# Nanobody variants against Shewanella RNA 2',3'-cyclic phosphodiesterase

Target, RNA 2',3'-cyclic phosphodiesterase from Shewanella: MKKRLFLGFSPDTEQIQSLLRLQSALPGPCNPVPPTNLHMTLAFLGPLSQAQQQQLIQSLNQMDKPSFSVTLDKLCLWQKPRILCLTGAPSDAALKQMAIQTQLMAAHLGLHQSEYDYQPHITLCRKAYILPQHIKVPALTLKPTQLHLYHSHNPGDGVRYRILKSWPLDKA

Starting nanobody (numbered sequentially, not by an antibody scheme): QVQLQESGGGLVQAGGSLRLSCAASGNIKTIKAQGWYRQAPGKEREFVAGIQGSDKAQADSVKGRFTISRDNAKNTVYLQMNSLKPEDTAVYYCAATMKNTTGLYWGQGTQVTVSS

Backbone model:
Amino acid sequence: MKKRLFLGFSPDTEQIQSLLRLQSALPGPCNPVPPTNLHMTLAFLGPLSQAQQQQLIQSLNQMDKPSFSVTLDKLCLWQKPRILCLTGAPSDAALKQMAIQTQLMAAHLGLHQSEYDYQPHITLCRKAYILPQHIKVPALTLKPTQLHLYHSHNPGDGVRYRILKSWPLDKA
Amino acid sequence: QVQLQESGGGLVQAGGSLRLSCAASGNIKTIKAQGWYRQAPGKEREFVAGIQGSDKAQADSVKGRFTISRDNAKNTVYLQMNSLKPEDTAVYYCAATMKNTTGLYWGQGTQVTVSS
């Protein structure tokens, strides 16, 4: 049975509250991401067989996981997936290193390759068609302590993310 | 289609240096990320270094000793290997990803042997 997986990082409790306030200020219509699903994406992987999941986890166990800091301070509408995101520049070398390595790792396992260069982001809303122009956008600085492997599934009442495995990032 | 051709492998004494090259030809405009992997006898193929645009990654075991770089005019990626150790002995493979595809494209590999 294939599972839809992705890699990412969790905002802390205070940052989730800031994201909820931002979501409440957005014009509609769009589908806001629930607080339990808010995350910063590192890599979308797509459907993985159980054998691919095991190979991925072995590769992630061995991957260098340096700590980083990233500031997300810009709203962006990604038209093809129709999502509104809070984004930022990927200026931290450790974050860029992990993004390149997970892209190559995914390709080595035969997994899906993004057509776009990595841009750190938190998806705020789905089915979004309008980029707001007069909204005060907070600057959100993330310093996560763990990398998470997420399972995306829909038990019938909406998409839910479940953490399958976590790895600590190296100390700063 | 993309073709990758490695060169620059050989025999070197510990503490020495080698520079590996990976020339890309064919549909090179669709290349997204490039990298180097290595495989020692009896071991799995492992990541060494990667590059996309100006951004670089390297495995912890080679940090400070190996440097990946790219010459866009020659469509060639390099791996500069300094302070070589016997444990660096392996076949080194160039690899690339392509936009909107799955998997890695591989070169044929080049042998690096580090004698003590």

All structures and binding effects described here, however plausible, were computed rather than measured.

## 1. p.Gly50Met + p.Gln52Val + p.Thr101His

In the binder's CDR2, Gly50 grazed target Ile100 and Leu104, while Gln52 rested on Ile100 and hydrogen-bonded to target Asp117. CDR3 Thr101 brushed target Gln113. The predicted interaction between the target and this variant suffered, so the starting design remained the baseline.

Met50 met target Leu104, Val52 stayed on target Ile100, and His101 formed a backbone hydrogen bond with target Gln113. Losing the Asp117 bond and binder Ala33's contact with target Leu104 may have outweighed the gains.

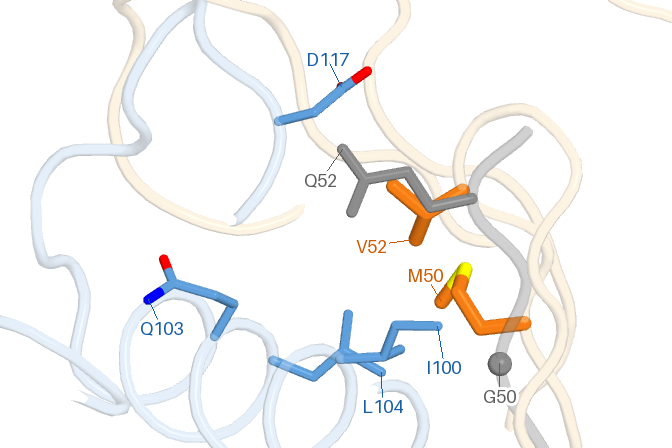
p.Gln52Val and p.Gly50Met, with old side chains gray, new ones orange, and target Ile100, Gln103, Leu104 and Asp117 blue. Only one of the repeated predictions is pictured each time, with dashes for its possible hydrogen bonds; the discussion ignores those that don't recur across predictions.

## 2. p.Asp55Arg + p.Leu104Met

Binder Asp55 lay against target Ile100 and formed a salt bridge with target Lys96. Binder Leu104, in CDR3, sat on the target's helical Ala107 and His108. With these replacements, the binder was predicted to hold the target far less firmly.

The variant could not be placed reliably. Arginine may have been repelled by Lys96, though its effect was not separated from methionine's.

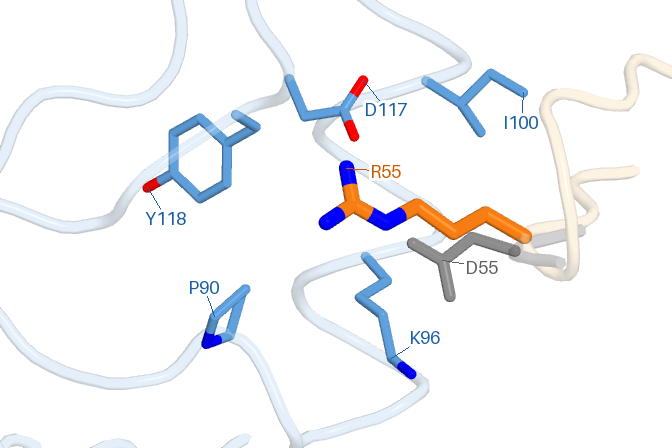
p.Asp55Arg with target Lys96, Ile100 and Asp117.

## 3. p.Lys56Gln + p.Gly103Val + p.Leu104Phe

Binder Lys56 skimmed target Gln97 and Ile100, and binder Gly103 skimmed target Ala107, Gly110 and Leu111. Binder Leu104 leaned on target Ala107 and His108. In modelled binding, this variant was severely impaired.

No dependable arrangement emerged. Branched valine and bulky phenylalanine could have crowded CDR3 at the end of the target helix, but no single replacement could be blamed.

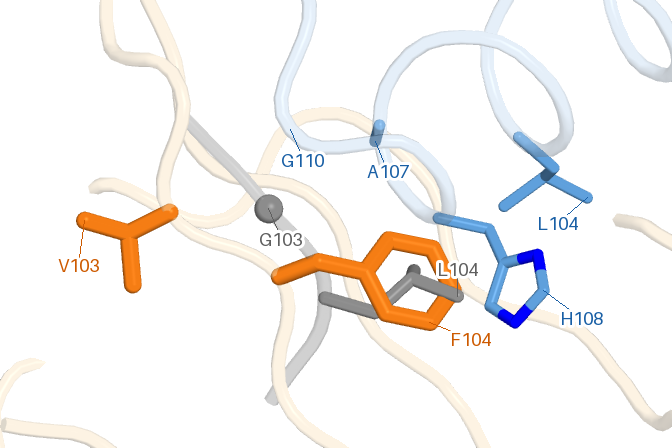
p.Leu104Phe and p.Gly103Val with target Leu104, Ala107, His108 and Gly110.

## 4. p.Gln52Asn + p.Gly103Lys

Binder Gln52 reached target Ile100 and Asp117, while Gly103 lightly touched target Ala107, Gly110 and Leu111. On evaluation, this variant was expected to bind far more weakly than the baseline.

Its position on the target was uncertain. Asparagine may have been too short to replace glutamine, or lysine may have cost the loop glycine's compactness and backbone freedom.

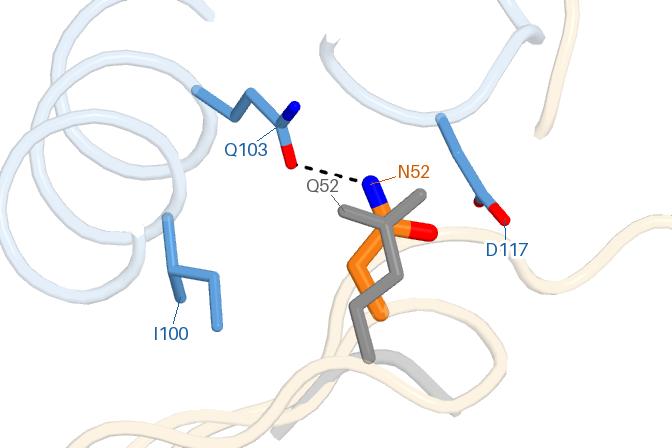
p.Gln52Asn with target Ile100, Gln103 and Asp117.

## 5. p.Lys56Thr

Lys56, in the binder's CDR2, made only glancing contact with target Gln97 and Ile100. Against the target, the threonine form was predicted to perform better than the baseline, and it was carried forward.

Thr56 touched the same residues just as lightly, so its contacts did not explain the gain. Removing a positive charge in the vicinity of target Lys96 possibly helped.

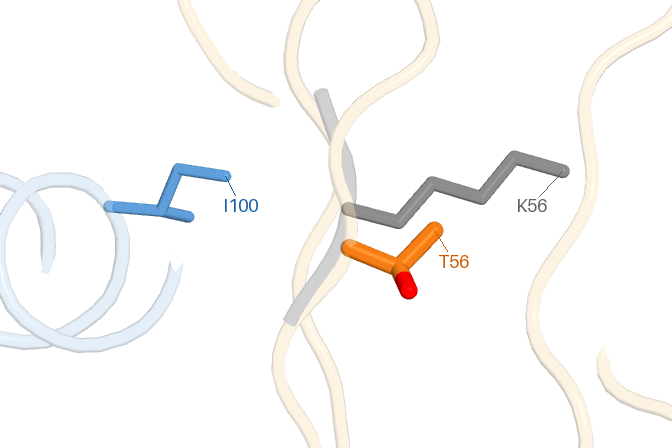
p.Lys56Thr with target Ile100.

## 6. p.Asn100Thr

In the new baseline, CDR3 Asn100 shared a backbone hydrogen bond with target Gln113, and both lay against and hydrogen-bonded to target Glu115. The computed interaction between the target and this variant suffered greatly.

Thr100 made no lasting contact. Binder Lys99 also left target Glu115, Thr101 lost its backbone bond to Gln113, and Thr102 left target Leu111. Threonine branches close to the backbone and may have distorted this stretch of CDR3.

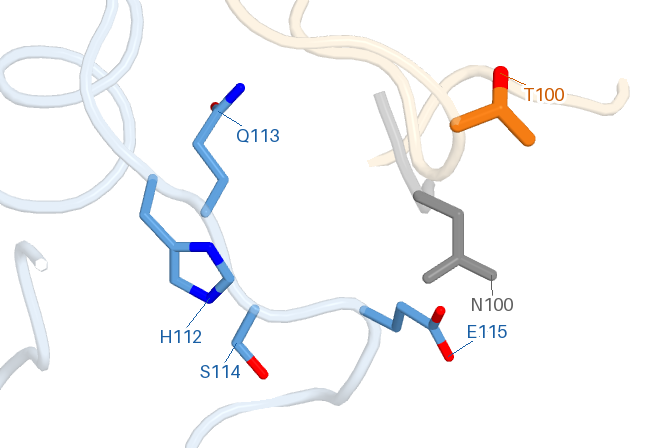
p.Asn100Thr with target His112, Gln113, Ser114 and Glu115.

## 7. p.Leu104Arg

Binder Leu104 nestled against target Ala107 and His108, with a backbone hydrogen bond to Ala107. With arginine there, the binder was modelled as holding the target much less firmly.

No trustworthy complex was obtained. This lone replacement suggested that a long, charged side chain was poorly suited to the helix surface that leucine covered.

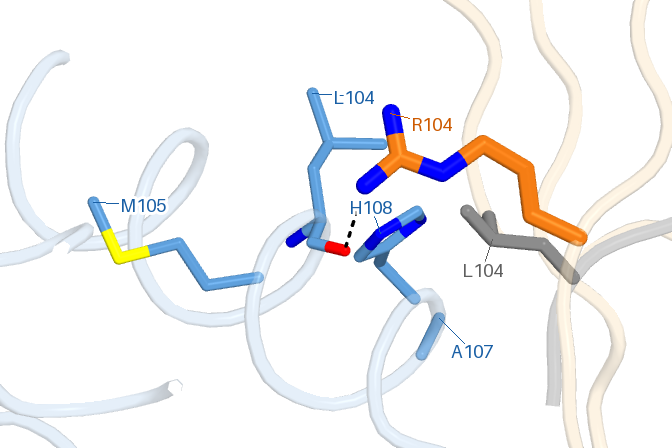
p.Leu104Arg with target Leu104, Met105, Ala107 and His108.

## 8. p.Met98Leu + p.Thr102Arg

In CDR3, Met98 scarcely reached target Gln113, while Thr102 rested on target Leu111 and His112. In predicted binding, the variant was improved, and both replacements joined Thr56 in the baseline.

Leu98 remained marginal and Arg102 kept threonine's packing partners, leaving the cause unclear. Arginine can lay its carbon chain along a surface while its tip reaches polar groups, but either replacement could have supplied the gain.

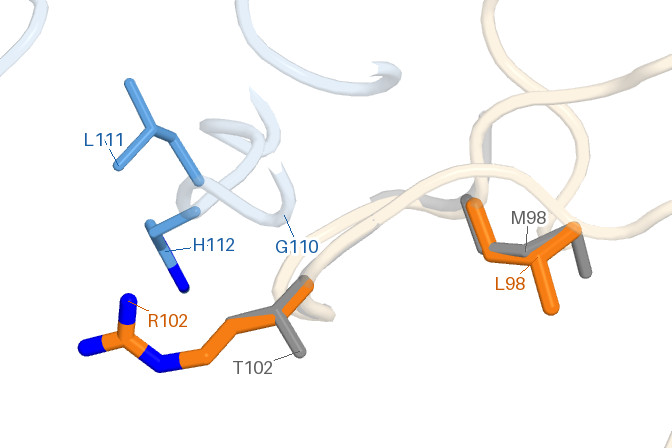
p.Thr102Arg and p.Met98Leu with target Gly110, Leu111 and His112.

## 9. p.Ile51Val + p.Leu98Ala + p.Leu104Ile

Binder Ile51 and Leu98 grazed target Ile100 and Gln113, respectively. Binder Leu104 covered target Ala107 and His108 and bonded to the Ala107 backbone. When evaluated, this binder was predicted to bind much more weakly than the baseline.

Val51 and Ala98 stayed peripheral, and Ile104 kept the packing but lost the backbone bond. Binder Ala57 gained contact with target Gln101, while Lys32 no longer lay against target Ser114. Isoleucine's branching may have shifted the backbone, or the smaller residues may have supported their loops less well.

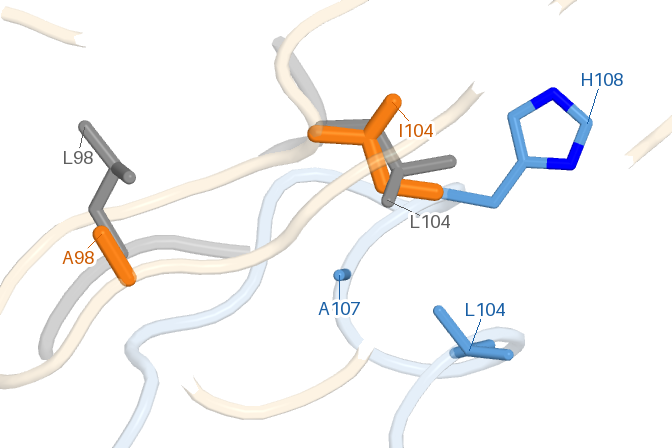
p.Leu104Ile and p.Leu98Ala with target Leu104, Ala107 and His108.

## 10. p.Arg102Leu

Binder Arg102 lay along target Leu111 and His112. Against the target, the leucine form performed far worse than the baseline in the prediction.

Leu102 kept both partners, but binder Lys99 lost target Glu115, and Asn100 lost its backbone bond to target Gln113. Nonpolar packing alone was apparently insufficient, and arginine's polar tip may have helped align the loops.

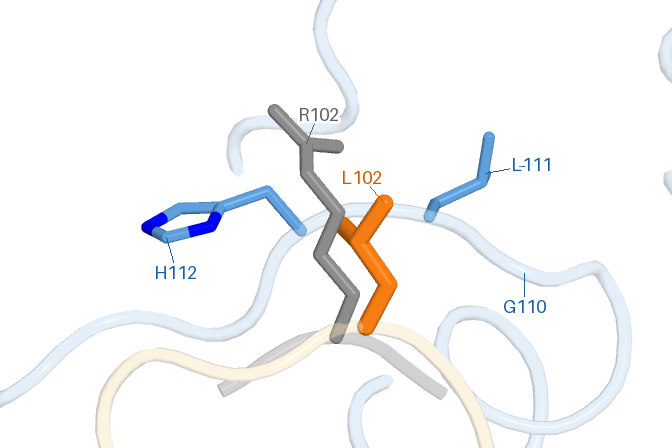
p.Arg102Leu with target Gly110, Leu111 and His112.

## 11. p.Ile51Phe

Ile51, in CDR2, hardly touched target Ile100. The modelled interaction between the target and this variant suffered heavily.

No binding mode could be assigned with confidence. This position usually faces a nanobody's core, so an aromatic ring might have displaced CDR2 from within.

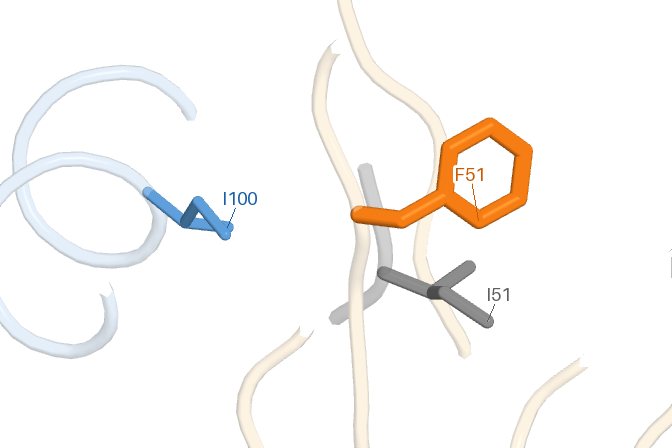
p.Ile51Phe with target Ile100.

## 12. p.Arg102Glu + p.Gly103Ala

Binder Arg102 contacted target Leu111 and His112, and Gly103 shared a backbone hydrogen bond with Leu111. With this pair, the binder was expected to hold the target far less firmly.

Its placement was too uncertain to define contacts. The reversed charge may have disfavored nearby target carbonyls, or alanine's methyl group may have hindered backbone pairing.

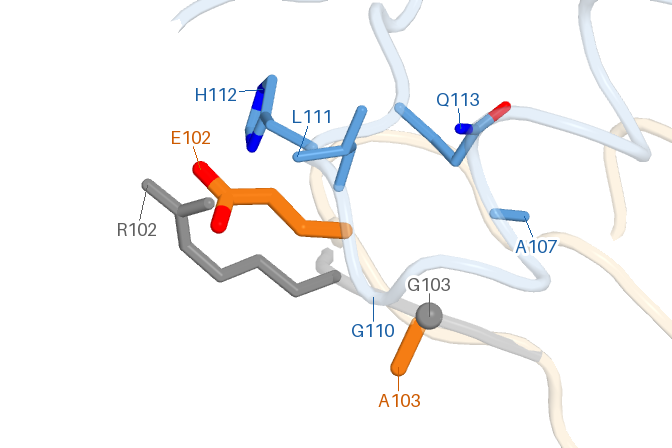
p.Arg102Glu and p.Gly103Ala, laid onto the earlier design's pose, with target Ala107, Gly110, Leu111 and His112.

## 13. p.Ala33Ile + p.Asn100Asp

CDR1 Ala33 sat on target Leu104, and binder Asn100 hydrogen-bonded to target Gln113 and Glu115. In computed binding, the variant was essentially unchanged, and the baseline was kept.

Ile33 spread across target Ile100, Gln103 and Leu104, and binder Lys32 replaced Gln52 as a hydrogen-bond partner of Gln103. Asp100 had no stable contact, perhaps repelled by Glu115, while binder Thr97 lost its packing and Thr101 its backbone bond with Gln113. Better helix coverage may have offset the loop's losses.

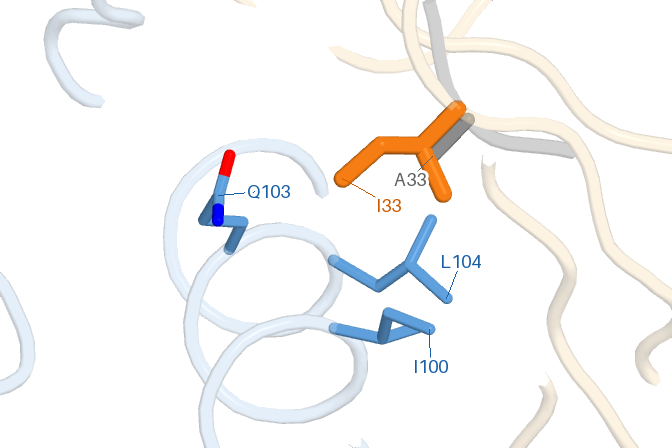
p.Ala33Ile with target Ile100, Gln103 and Leu104.

## 14. p.Thr101Tyr

Binder Thr101 was hydrogen-bonded to target Gln113, backbone to backbone. On evaluation, the variant was computed to bind far more weakly than the baseline.

Tyr101 only brushed Gln113. Binder Thr97 gained contact with target Leu104, but Asn100 lost its backbone bond to Gln113, and binder Lys32 and Lys99 stopped resting on target Ser114 and Glu115, respectively. The large ring probably disturbed the pairing of the loops.

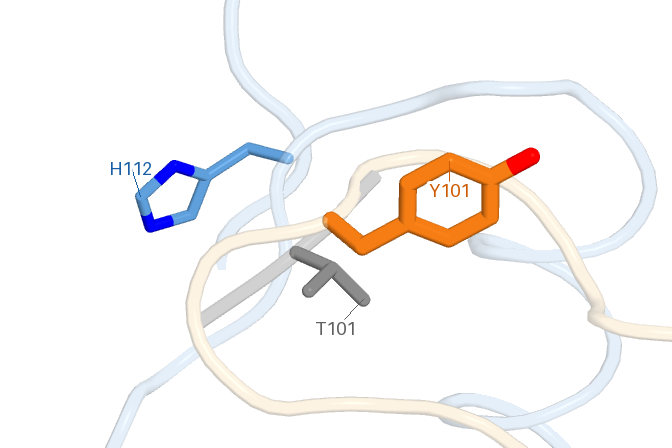
p.Thr101Tyr with target His112.

## 15. p.Ala33Val + p.Gln58Tyr + p.Thr97Ala

Binder Ala33 rested on target Leu104, Gln58 skimmed target Gln101, and Thr97 lay against target Gln113. Against the target, this form was predicted to outperform the baseline, and all three replacements were kept.

Each new residue retained its predecessor's partner, while binder Lys32 exchanged packing against target Ser114 for an additional hydrogen bond to it. Valine may have fitted the nonpolar helix face more closely, but no replacement was tested alone.

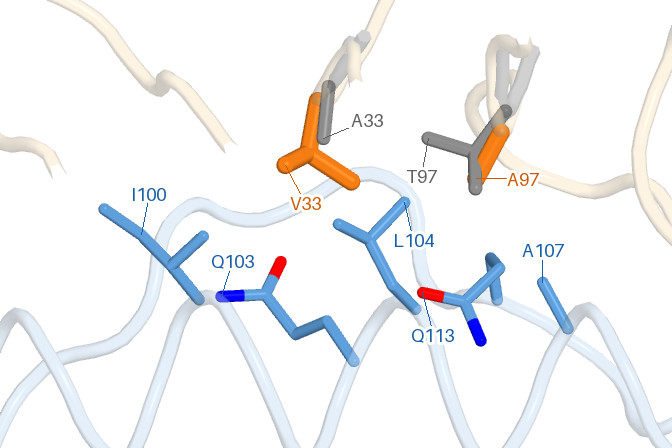
p.Thr97Ala and p.Ala33Val with target Ile100, Leu104, Ala107 and Gln113.

## The resulting design and the target's preferences

Variant 15 was the best overall, carrying p.Ala33Val + p.Lys56Thr + p.Gln58Tyr + p.Thr97Ala + p.Met98Leu + p.Thr102Arg. Its interface was confidently modelled, and its predicted binding was far better than the starting design's.

Final sequence: QVQLQESGGGLVQAGGSLRLSCAASGNIKTIKVQGWYRQAPGKEREFVAGIQGSDTAYADSVKGRFTISRDNAKNTVYLQMNSLKPEDTAVYYCAAALKNTRGLYWGQGTQVTVSS

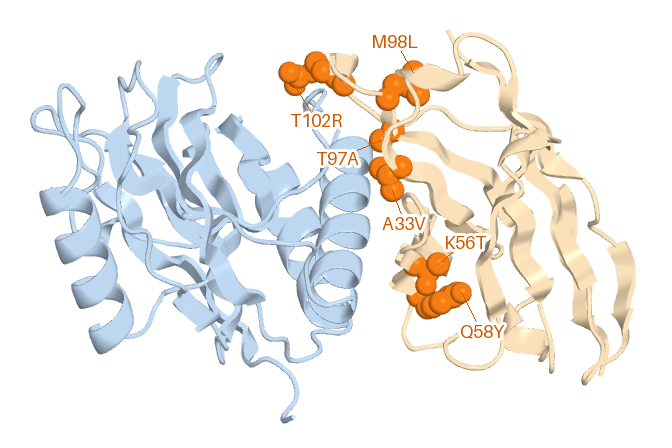
The final complex, with the target pale blue, the binder pale orange, and side chains differing from the start as orange spheres.

On the target helix, the predictions favored largely nonpolar cover: binder Val33 and Phe47 on target Leu104, Ala57 on target Ile100, and binder Tyr37, Leu104 and Trp106 around target His108. Polar links completed this face, with binder Gln52 bonding to target Gln103, and binder Asp55 and Lys63 forming salt bridges to target Lys96 and Asp64.

Along target Gly110 to Tyr116, they favored hydrogen bonds to the backbone, supplied by binder Lys32 and the CDR3 run of Asn100, Thr101, Arg102 and Gly103, with Arg102 reaching Gly110. This suggested keeping an amide at 100, a small side chain at 101, a long cationic one at 102 and glycine at 103.

The predictions disfavored aromatic rings at binder 51 and 101, threonine at 100, leucine at 102 and arginine at 104. Charge reversal at 55 or 102, side chains at 103 and other substitutes for leucine at 104 also fared poorly, though only tested in combinations. The favored replacements preserved existing partners and left CDR3's backbone pairing intact.